Replacements in a nanobody against a peptidase A2 domain-containing protein

The target was a peptidase A2 domain-containing protein from a Chloroflexota bacterium, with this sequence: MSSVEFGNGNRHELARLGPTIDAVVTPHHGNQTALRRFPALIDTGASETCIDAELAISLDLPAVDRQLISTPLGQDYILRYLARIELPDLNVGKVGSVPGVHLSEGGQYHRLLIGRDLLQDMVLAYDGPVGIGSLTIRL

The starting nanobody, numbered sequentially along its chain, was this: QVQLQESGGGLVQAGGSLRLSCAASGSISSDTVLGWYRQAPGKQRELVAVIVDEHTYYADSVKGRFTISRDNAKNTVYLQMDSLRPEDTAVYYCNAVGSNLPIKDYWGQGTQVTVSS

This is the structural model for those sequences.
């Protein structure tokens, strides 16, 4: 069974930052020159895994659709990008169309949100008093 | 394990049409990313078209001329190529990528398309 730990025993820092793991994003097309790890937030509130729109643009990911979303200010459109997103410490991932959301533009640290589409095959343990947790594959 | 077999390539005059087929030897789900790539002599392999669920993507060089589609009952993905140009000459490869864990890439052997001027 693959497992990854997050947090460093600092309960305050885990509460502030949230459960964070590494992700790798590669273009689905073309040749890749280098693979970088990006901080990904484990987000049980997200129905699907999302990518930072600025990151998607910087990686030249194909924009494959527009998605109508509701915001407090009304309706707007975001783009969906074709991406290969991998969680290397778990040896799992997703390939497909993912929403591009404005994370870095909003000042957020994370470049990906890991949603329930990936989490549904995993066990999430969050030990708030200790400041540590784990994500374990259970297929 | 998925094996992919392309067919439908050949020689065609500029302005003509061809339809490429790619048959899979195993079940492919609707969330499998299916695509066509091409490689001309001396060039890198490039993406031509992708289909996943109801979404499609086309390289700018083929948009409006090529159409990707799938027939889940026949386990086959198609590339309809219209208004062919000499610069479309290449080996065309079928690609399937499952969203299952772990991610697996599957490639066909390729089929030659030659467009004469």
């Amino acid at each position: 069974m693959s497992s990854v730990e997050f947090g460093n025993g600092n309960r305050h820092e885990l509460a502030r930052l949230g459960p964070t793991i590494d992700a790798v994003v590669t273009p689905h097309h073309g040749n890749q020159t280098a693979l970088r790890r990006f901080p990904a937030l484990i987000d049980t509130g997200a129905s699907e895994t999302c990518i930072d729109a600025e990151l998607a643009i910087s990686l030249d990911l194909p924009a494959v659709d527009r998605q109508l979303i509701s915001t407090p200010l009304g309706q707007d459109y975001i783009l969906r990008y074709l991406a290969r997103i991998e969680l290397p410490d778990l040896n799992v991932g997703k390939v497909g169309s993912v929403p591009g959301v404005h994370l870095s533009e909003g000042g957020q640290y994370h470049r990906l949100l890991i949603g329930r589409d990936l989490l549904q095959d995993m066990v999430l343990a969050y030990d708030g008093p200790v400041g540590i947790g784990s994500l374990t594959i259970r297929l | 394990q998925v094996q992919l077999q392309e067919s439908g390539g050949g020689l065609v005059q500029a302005g003509g049409s061809l339809r490429l087929s790619c048959a899979a030897s195993g079940s492919i789900s609707s969330d499998t990313v299916l695509g066509w790539y091409r490689q001309a002599p001396g060039k890198q392999r490039e993406l031509v078209a992708v289909i996943v669920d109801e979404h499609t993507y086309y390289a700018d060089s083929v948009k409006g001329r090529f159409t990707i589609s799938r027939d889940n009952a026949k386990n086959t993905v198609y590339l309809q190529m219209d208004s062919l140009r000499p610069e479309d000459t290449a080996v065309y490869y079928c690609n399937a990528v499952g969203s299952n864990l772990p991610i697996k890439d599957y490639w066909g052997q390729g089929t030659q398309v030659t467009v004469s001027s």

None of these binders was made or tested, and every structure and outcome is a computed prediction.

Tyr57 to Leu, in the binder's CDR2, yielded a tighter predicted binder. The tyrosine had rested against target Pro62, whereas leucine reached both Pro62 and Val64, although binder Val50 lost touch with target Leu82. A branched aliphatic side chain probably fitted this small nonpolar patch better than a flat ring. This mutant became the baseline, the design to beat.

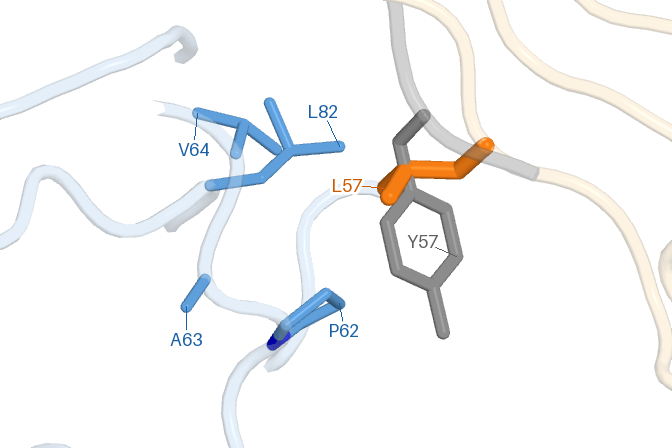
Tyr57 to Leu near target Pro62 and Val64, with the old side chain gray, the new one orange and target residues blue. Dashes in these pictures mark polar contacts in a single prediction; the text follows the consensus of the predictions, so the two can differ.

Val33 to Leu in CDR1, together with Asp105 to Asn in CDR3, likely disfavored complex formation strongly. Val33 had packed against target His28 and Val95, and Asp105 had formed a salt bridge with target Arg84. The mutant could not be placed reliably on the target. Extra bulk, the lost charge or both may have been responsible, and the baseline stayed.

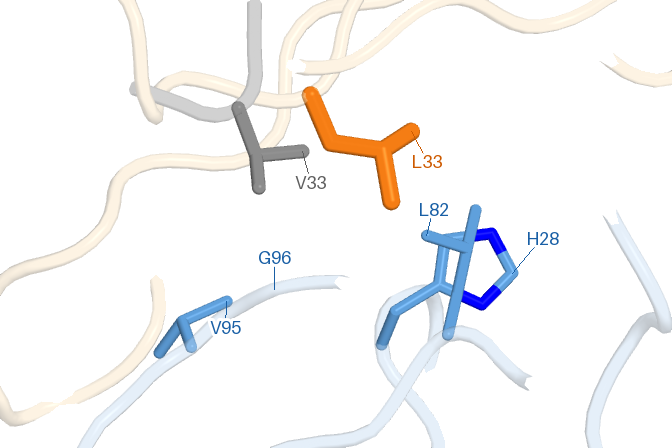
Val33 to Leu, with target His28, Leu82 and Val95.

With Gly98 to Arg in CDR3, the binder was likely on par with the baseline. Glycine had only grazed target Val95, and arginine did no more. The long, charged side chain apparently found no partner, and we left it behind.

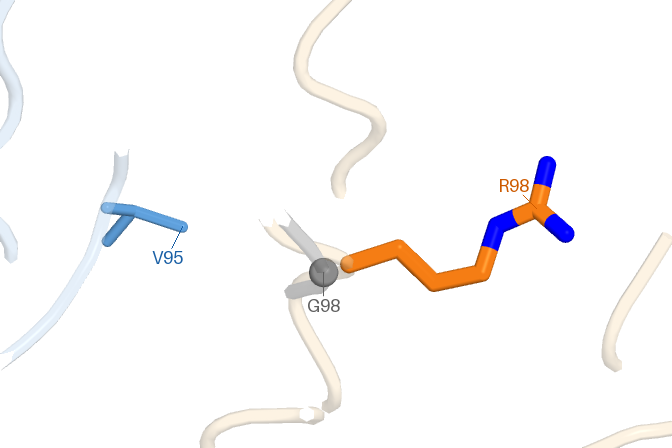
Gly98 to Arg, with target Val95.

For Val33 to Ser combined with Val97 to Glu in CDR3, the computed outcome was strongly negative for binding. Both binder valines had leaned on target Val95, and without them no dependable arrangement of the complex emerged. A hydroxyl and a carboxylate are plausibly poor covers for a greasy surface, though we could not separate their effects. Neither was kept.

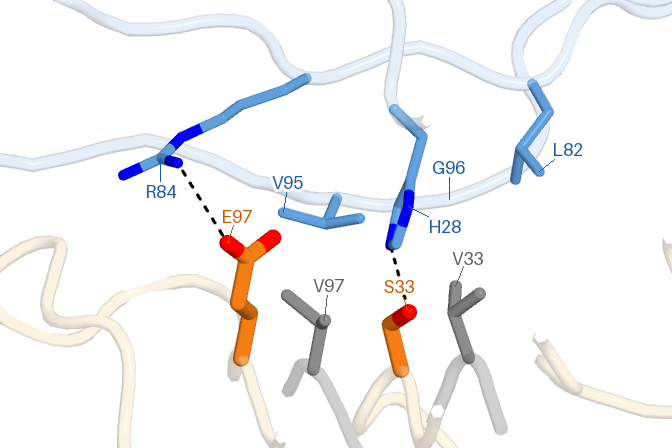
Val97 to Glu and Val33 to Ser, with target His28, Arg84 and Val95.

For Ser99 to Thr with Leu101 to Met, both in CDR3, the predicted verdict was inconsequential. Ser99 had hydrogen-bonded to the backbone of target Val95, while threonine held no lasting contact. Methionine kept the leucine's contact with target Val92 but not with Asp121, and binder Pro102 picked up target Asn91. These shifts may have been minor or may have cancelled, and the baseline was unchanged.

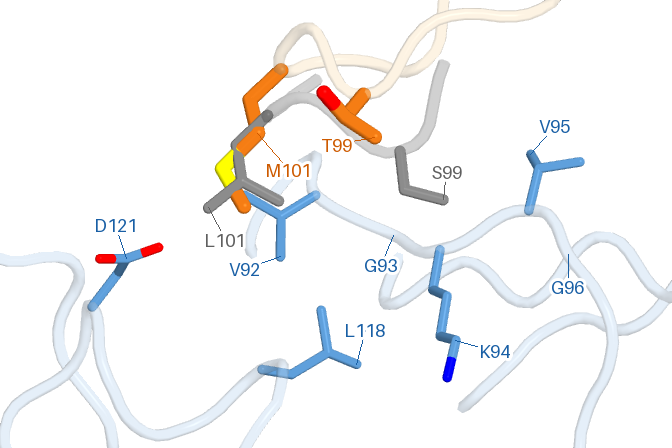
Leu101 to Met and Ser99 to Thr, with target Val92, Val95 and Asp121.

Leu57 to Thr yielded a looser predicted binder. Leucine had spanned target Pro62 and Val64, but with threonine the binder's placement became uncertain. The shorter, more polar side chain probably could not cover that patch, so leucine stayed.

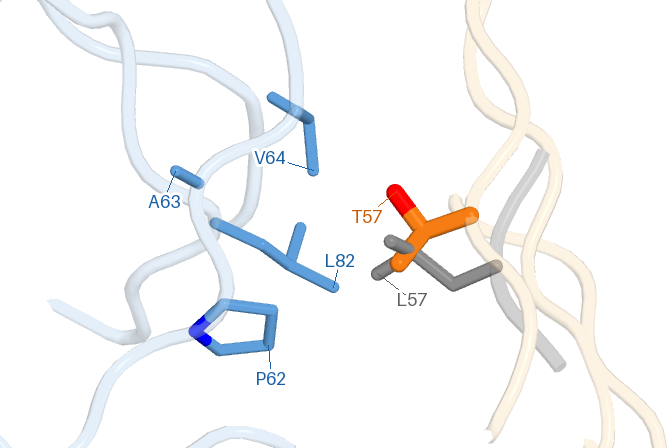
Leu57 to Thr, with target Pro62 and Val64.

Leu101 to Ser likely left complex formation unaffected. Leucine had packed against target Val92 and Asp121, while serine merely brushed Val92 and Gly93. Since so much side chain could go without a clear cost, that packing seemed to contribute little. We retained the leucine.

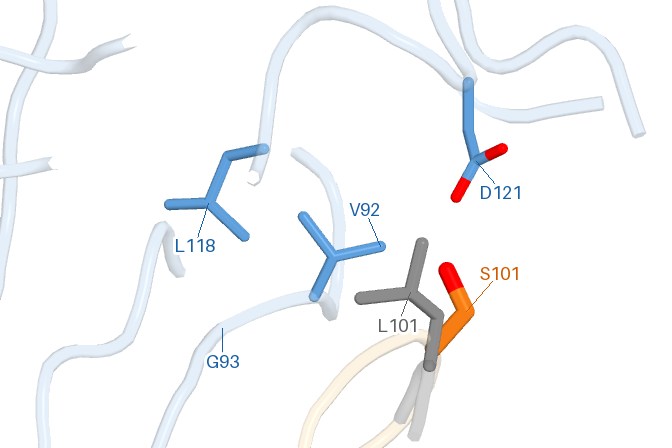
Leu101 to Ser, with target Val92, Gly93 and Asp121.

His55 to Asp, in CDR2, gave what was likely a poorer binder than the baseline. Histidine had packed against target Val64 and Asp65, hydrogen-bonding to the backbone of the first and also to the second. Aspartate still touched Val64 and gained a salt bridge to target Arg80 and a hydrogen bond to target Ser97, but it lost both original bonds and set its negative charge beside Asp65.

Elsewhere, binder Val50 regained target Leu82, binder Asp105 bonded to the backbone of target Gly30, and binder Ile103 lost target Glu86. Repulsion and the missing hydrogen bonds probably outweighed the gains, a reminder that a new salt bridge must be weighed against its surroundings. The replacement was dropped.

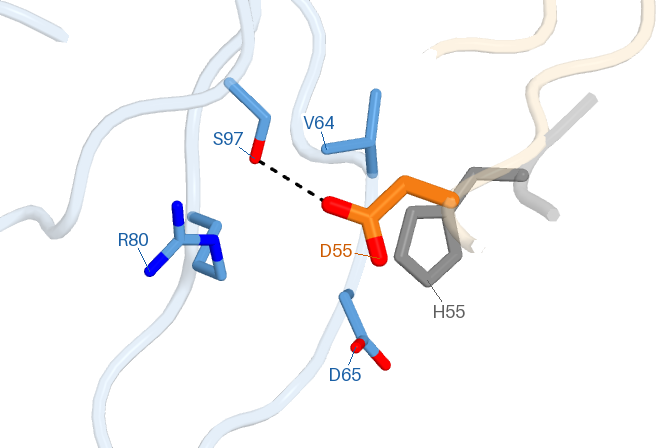
His55 to Asp, with target Val64, Asp65, Arg80 and Ser97.

For His55 to Ser together with Val97 to Ile, the computed outcome was positive for binding. Serine no longer packed on target Asp65, but its position kept the hydrogen bonds to Asp65 and the Val64 backbone without adding a charge. Isoleucine, one carbon larger than valine, held target Val95 and also reached His28. Either replacement could have supplied the gain, and both entered the baseline.

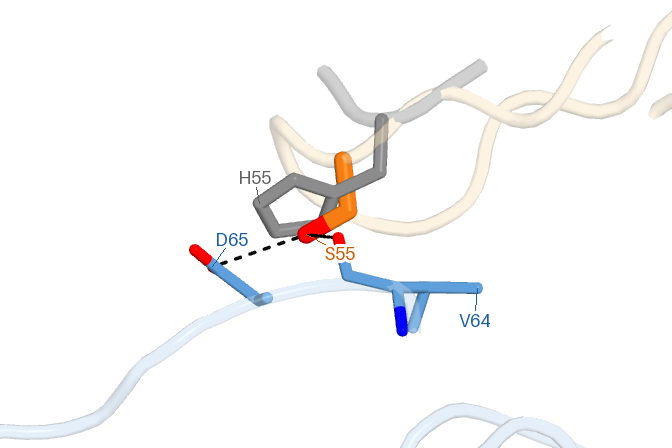
His55 to Ser, with target Val64 and Asp65.

For Gly98 to Ile, the predicted verdict was beneficial. Like glycine, isoleucine hardly met target Val95, and the only new contact lay between binder Val50 and target His28. Its own contacts did not explain the gain. A beta-branched residue might have steadied CDR3 in a way that arginine had not, but that was conjecture. We carried it forward.

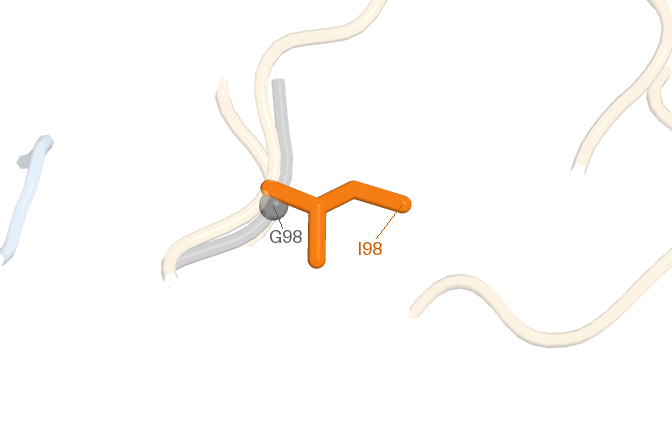
Gly98 to Ile, with no target residue near enough to be drawn.

Pro102 to Phe, in CDR3, yielded a tighter predicted binder. Proline had touched target Asn91, whereas the phenyl ring lay against Val92 and Leu139, a more hydrophobic setting. Next door, binder Leu101 gave up Leu139 and formed a backbone-to-backbone hydrogen bond with target Gly93, while binder Val50 touched target Leu82 again. The ring probably buried more nonpolar surface, and removing proline may have let the loop settle against the target strand. This mutant became the baseline.

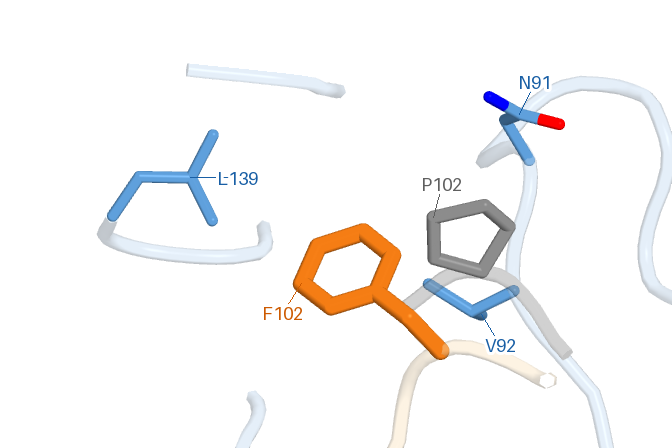
Pro102 to Phe, with target Asn91, Val92 and Leu139.

Asp53 to Glu, in CDR2, likely made no difference to complex formation. Neither acid stayed in contact with the target, so the extra length presumably just extended into solvent. Aspartate remained.

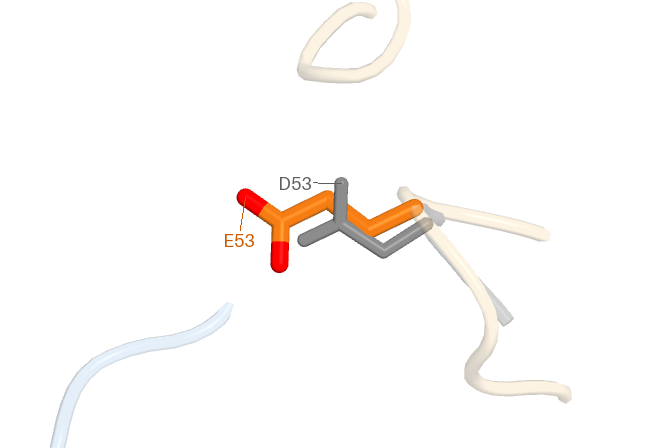
Asp53 to Glu, with no target residue close enough to appear.

With Leu57 to Lys and Ile97 to Pro, the binder was likely far poorer than the baseline. Lysine still lay against target Pro62 and Val64, but brought a charge to a nonpolar patch. Proline kept target Val95 and lost His28, and its ring may have distorted the base of CDR3. Binder Val33 also moved from target Val95 to Gly96, and binder Leu101 regained target Leu139. We could not divide the blame between the two replacements, and kept neither.

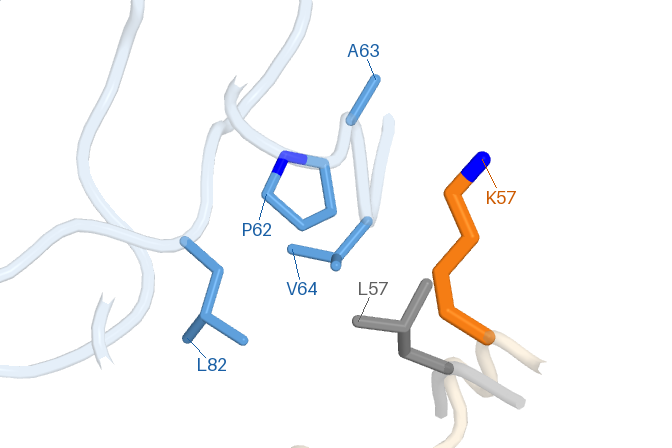
Leu57 to Lys, with target Pro62 and Val64.

For Ser29 to Gly, in CDR1, the computed outcome was flat for binding. Neither residue engaged the target consistently, and binder Val50 slipped off target Leu82 at no evident cost. The baseline stood.

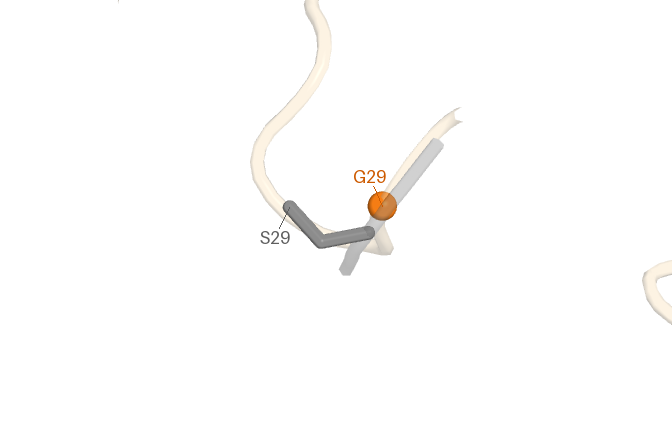
Ser29 to Gly, with no target residue within drawing range.

For Lys104 to Gln, in CDR3, the predicted verdict was again inconsequential. Although its neighbors Ile103 and Asp105 both met the target, neither lysine nor glutamine did so steadily, which probably explained why the charge was dispensable. We kept the lysine.

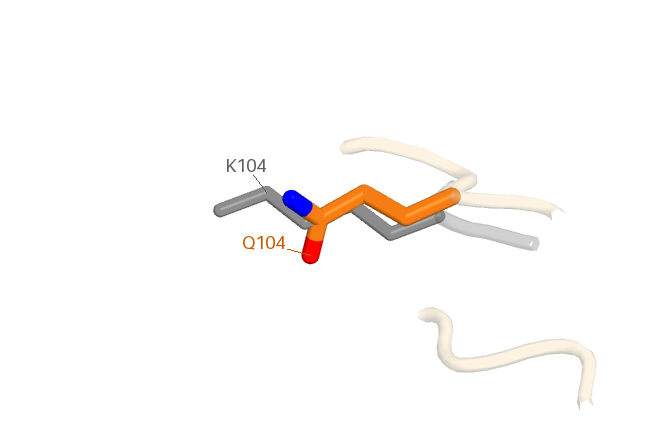
Lys104 to Gln, with no target residue near enough to show.

The best design overall therefore carried His55 to Ser, Tyr57 to Leu, Val97 to Ile, Gly98 to Ile and Pro102 to Phe. It was predicted to bind far better than the starting nanobody, with a confidently modelled interface, and had this sequence: QVQLQESGGGLVQAGGSLRLSCAASGSISSDTVLGWYRQAPGKQRELVAVIVDESTLYADSVKGRFTISRDNAKNTVYLQMDSLRPEDTAVYYCNAIISNLFIKDYWGQGTQVTVSS

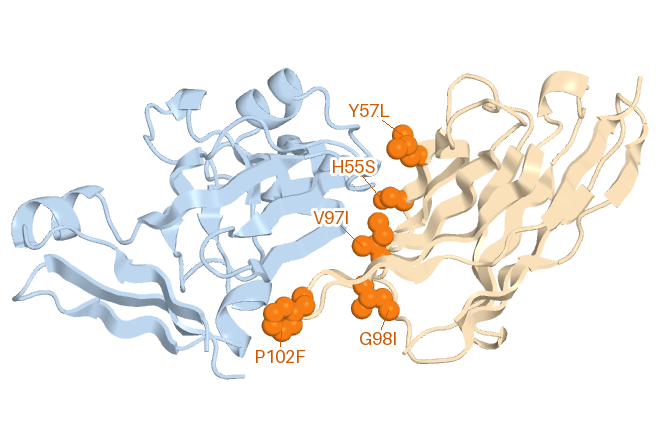
The whole final complex, with the target pale blue, the binder pale orange and the side chains that differ from the start as orange spheres.

So what did this target want? The predictions favored well-fitted hydrophobic side chains: binder Leu57 on target Pro62 and Val64, Phe102 on target Val92 and Leu139, and Val33, Ile97 and Ile103 around target Val95. They also favored isoleucine at binder position 98, for reasons the contacts left open. Around this packing, the best model had a neutral hydrogen-bonding residue at binder position 55 facing target Asp65, binder Asp105 paired with target Arg84, binder Tyr37 bonded to target His28, and bonds from CDR3 to the backbone of target Gly93 and Val95. Binder positions 29, 53, 99, 101 and 104 tolerated the replacements tried.

The predictions argued against an acid beside target Asp65 and a short polar residue at binder position 57. With less certainty, because these came in pairs, they also argued against lysine at 57, glutamate or proline at 97, leucine or serine at 33, and removing the charge at 105.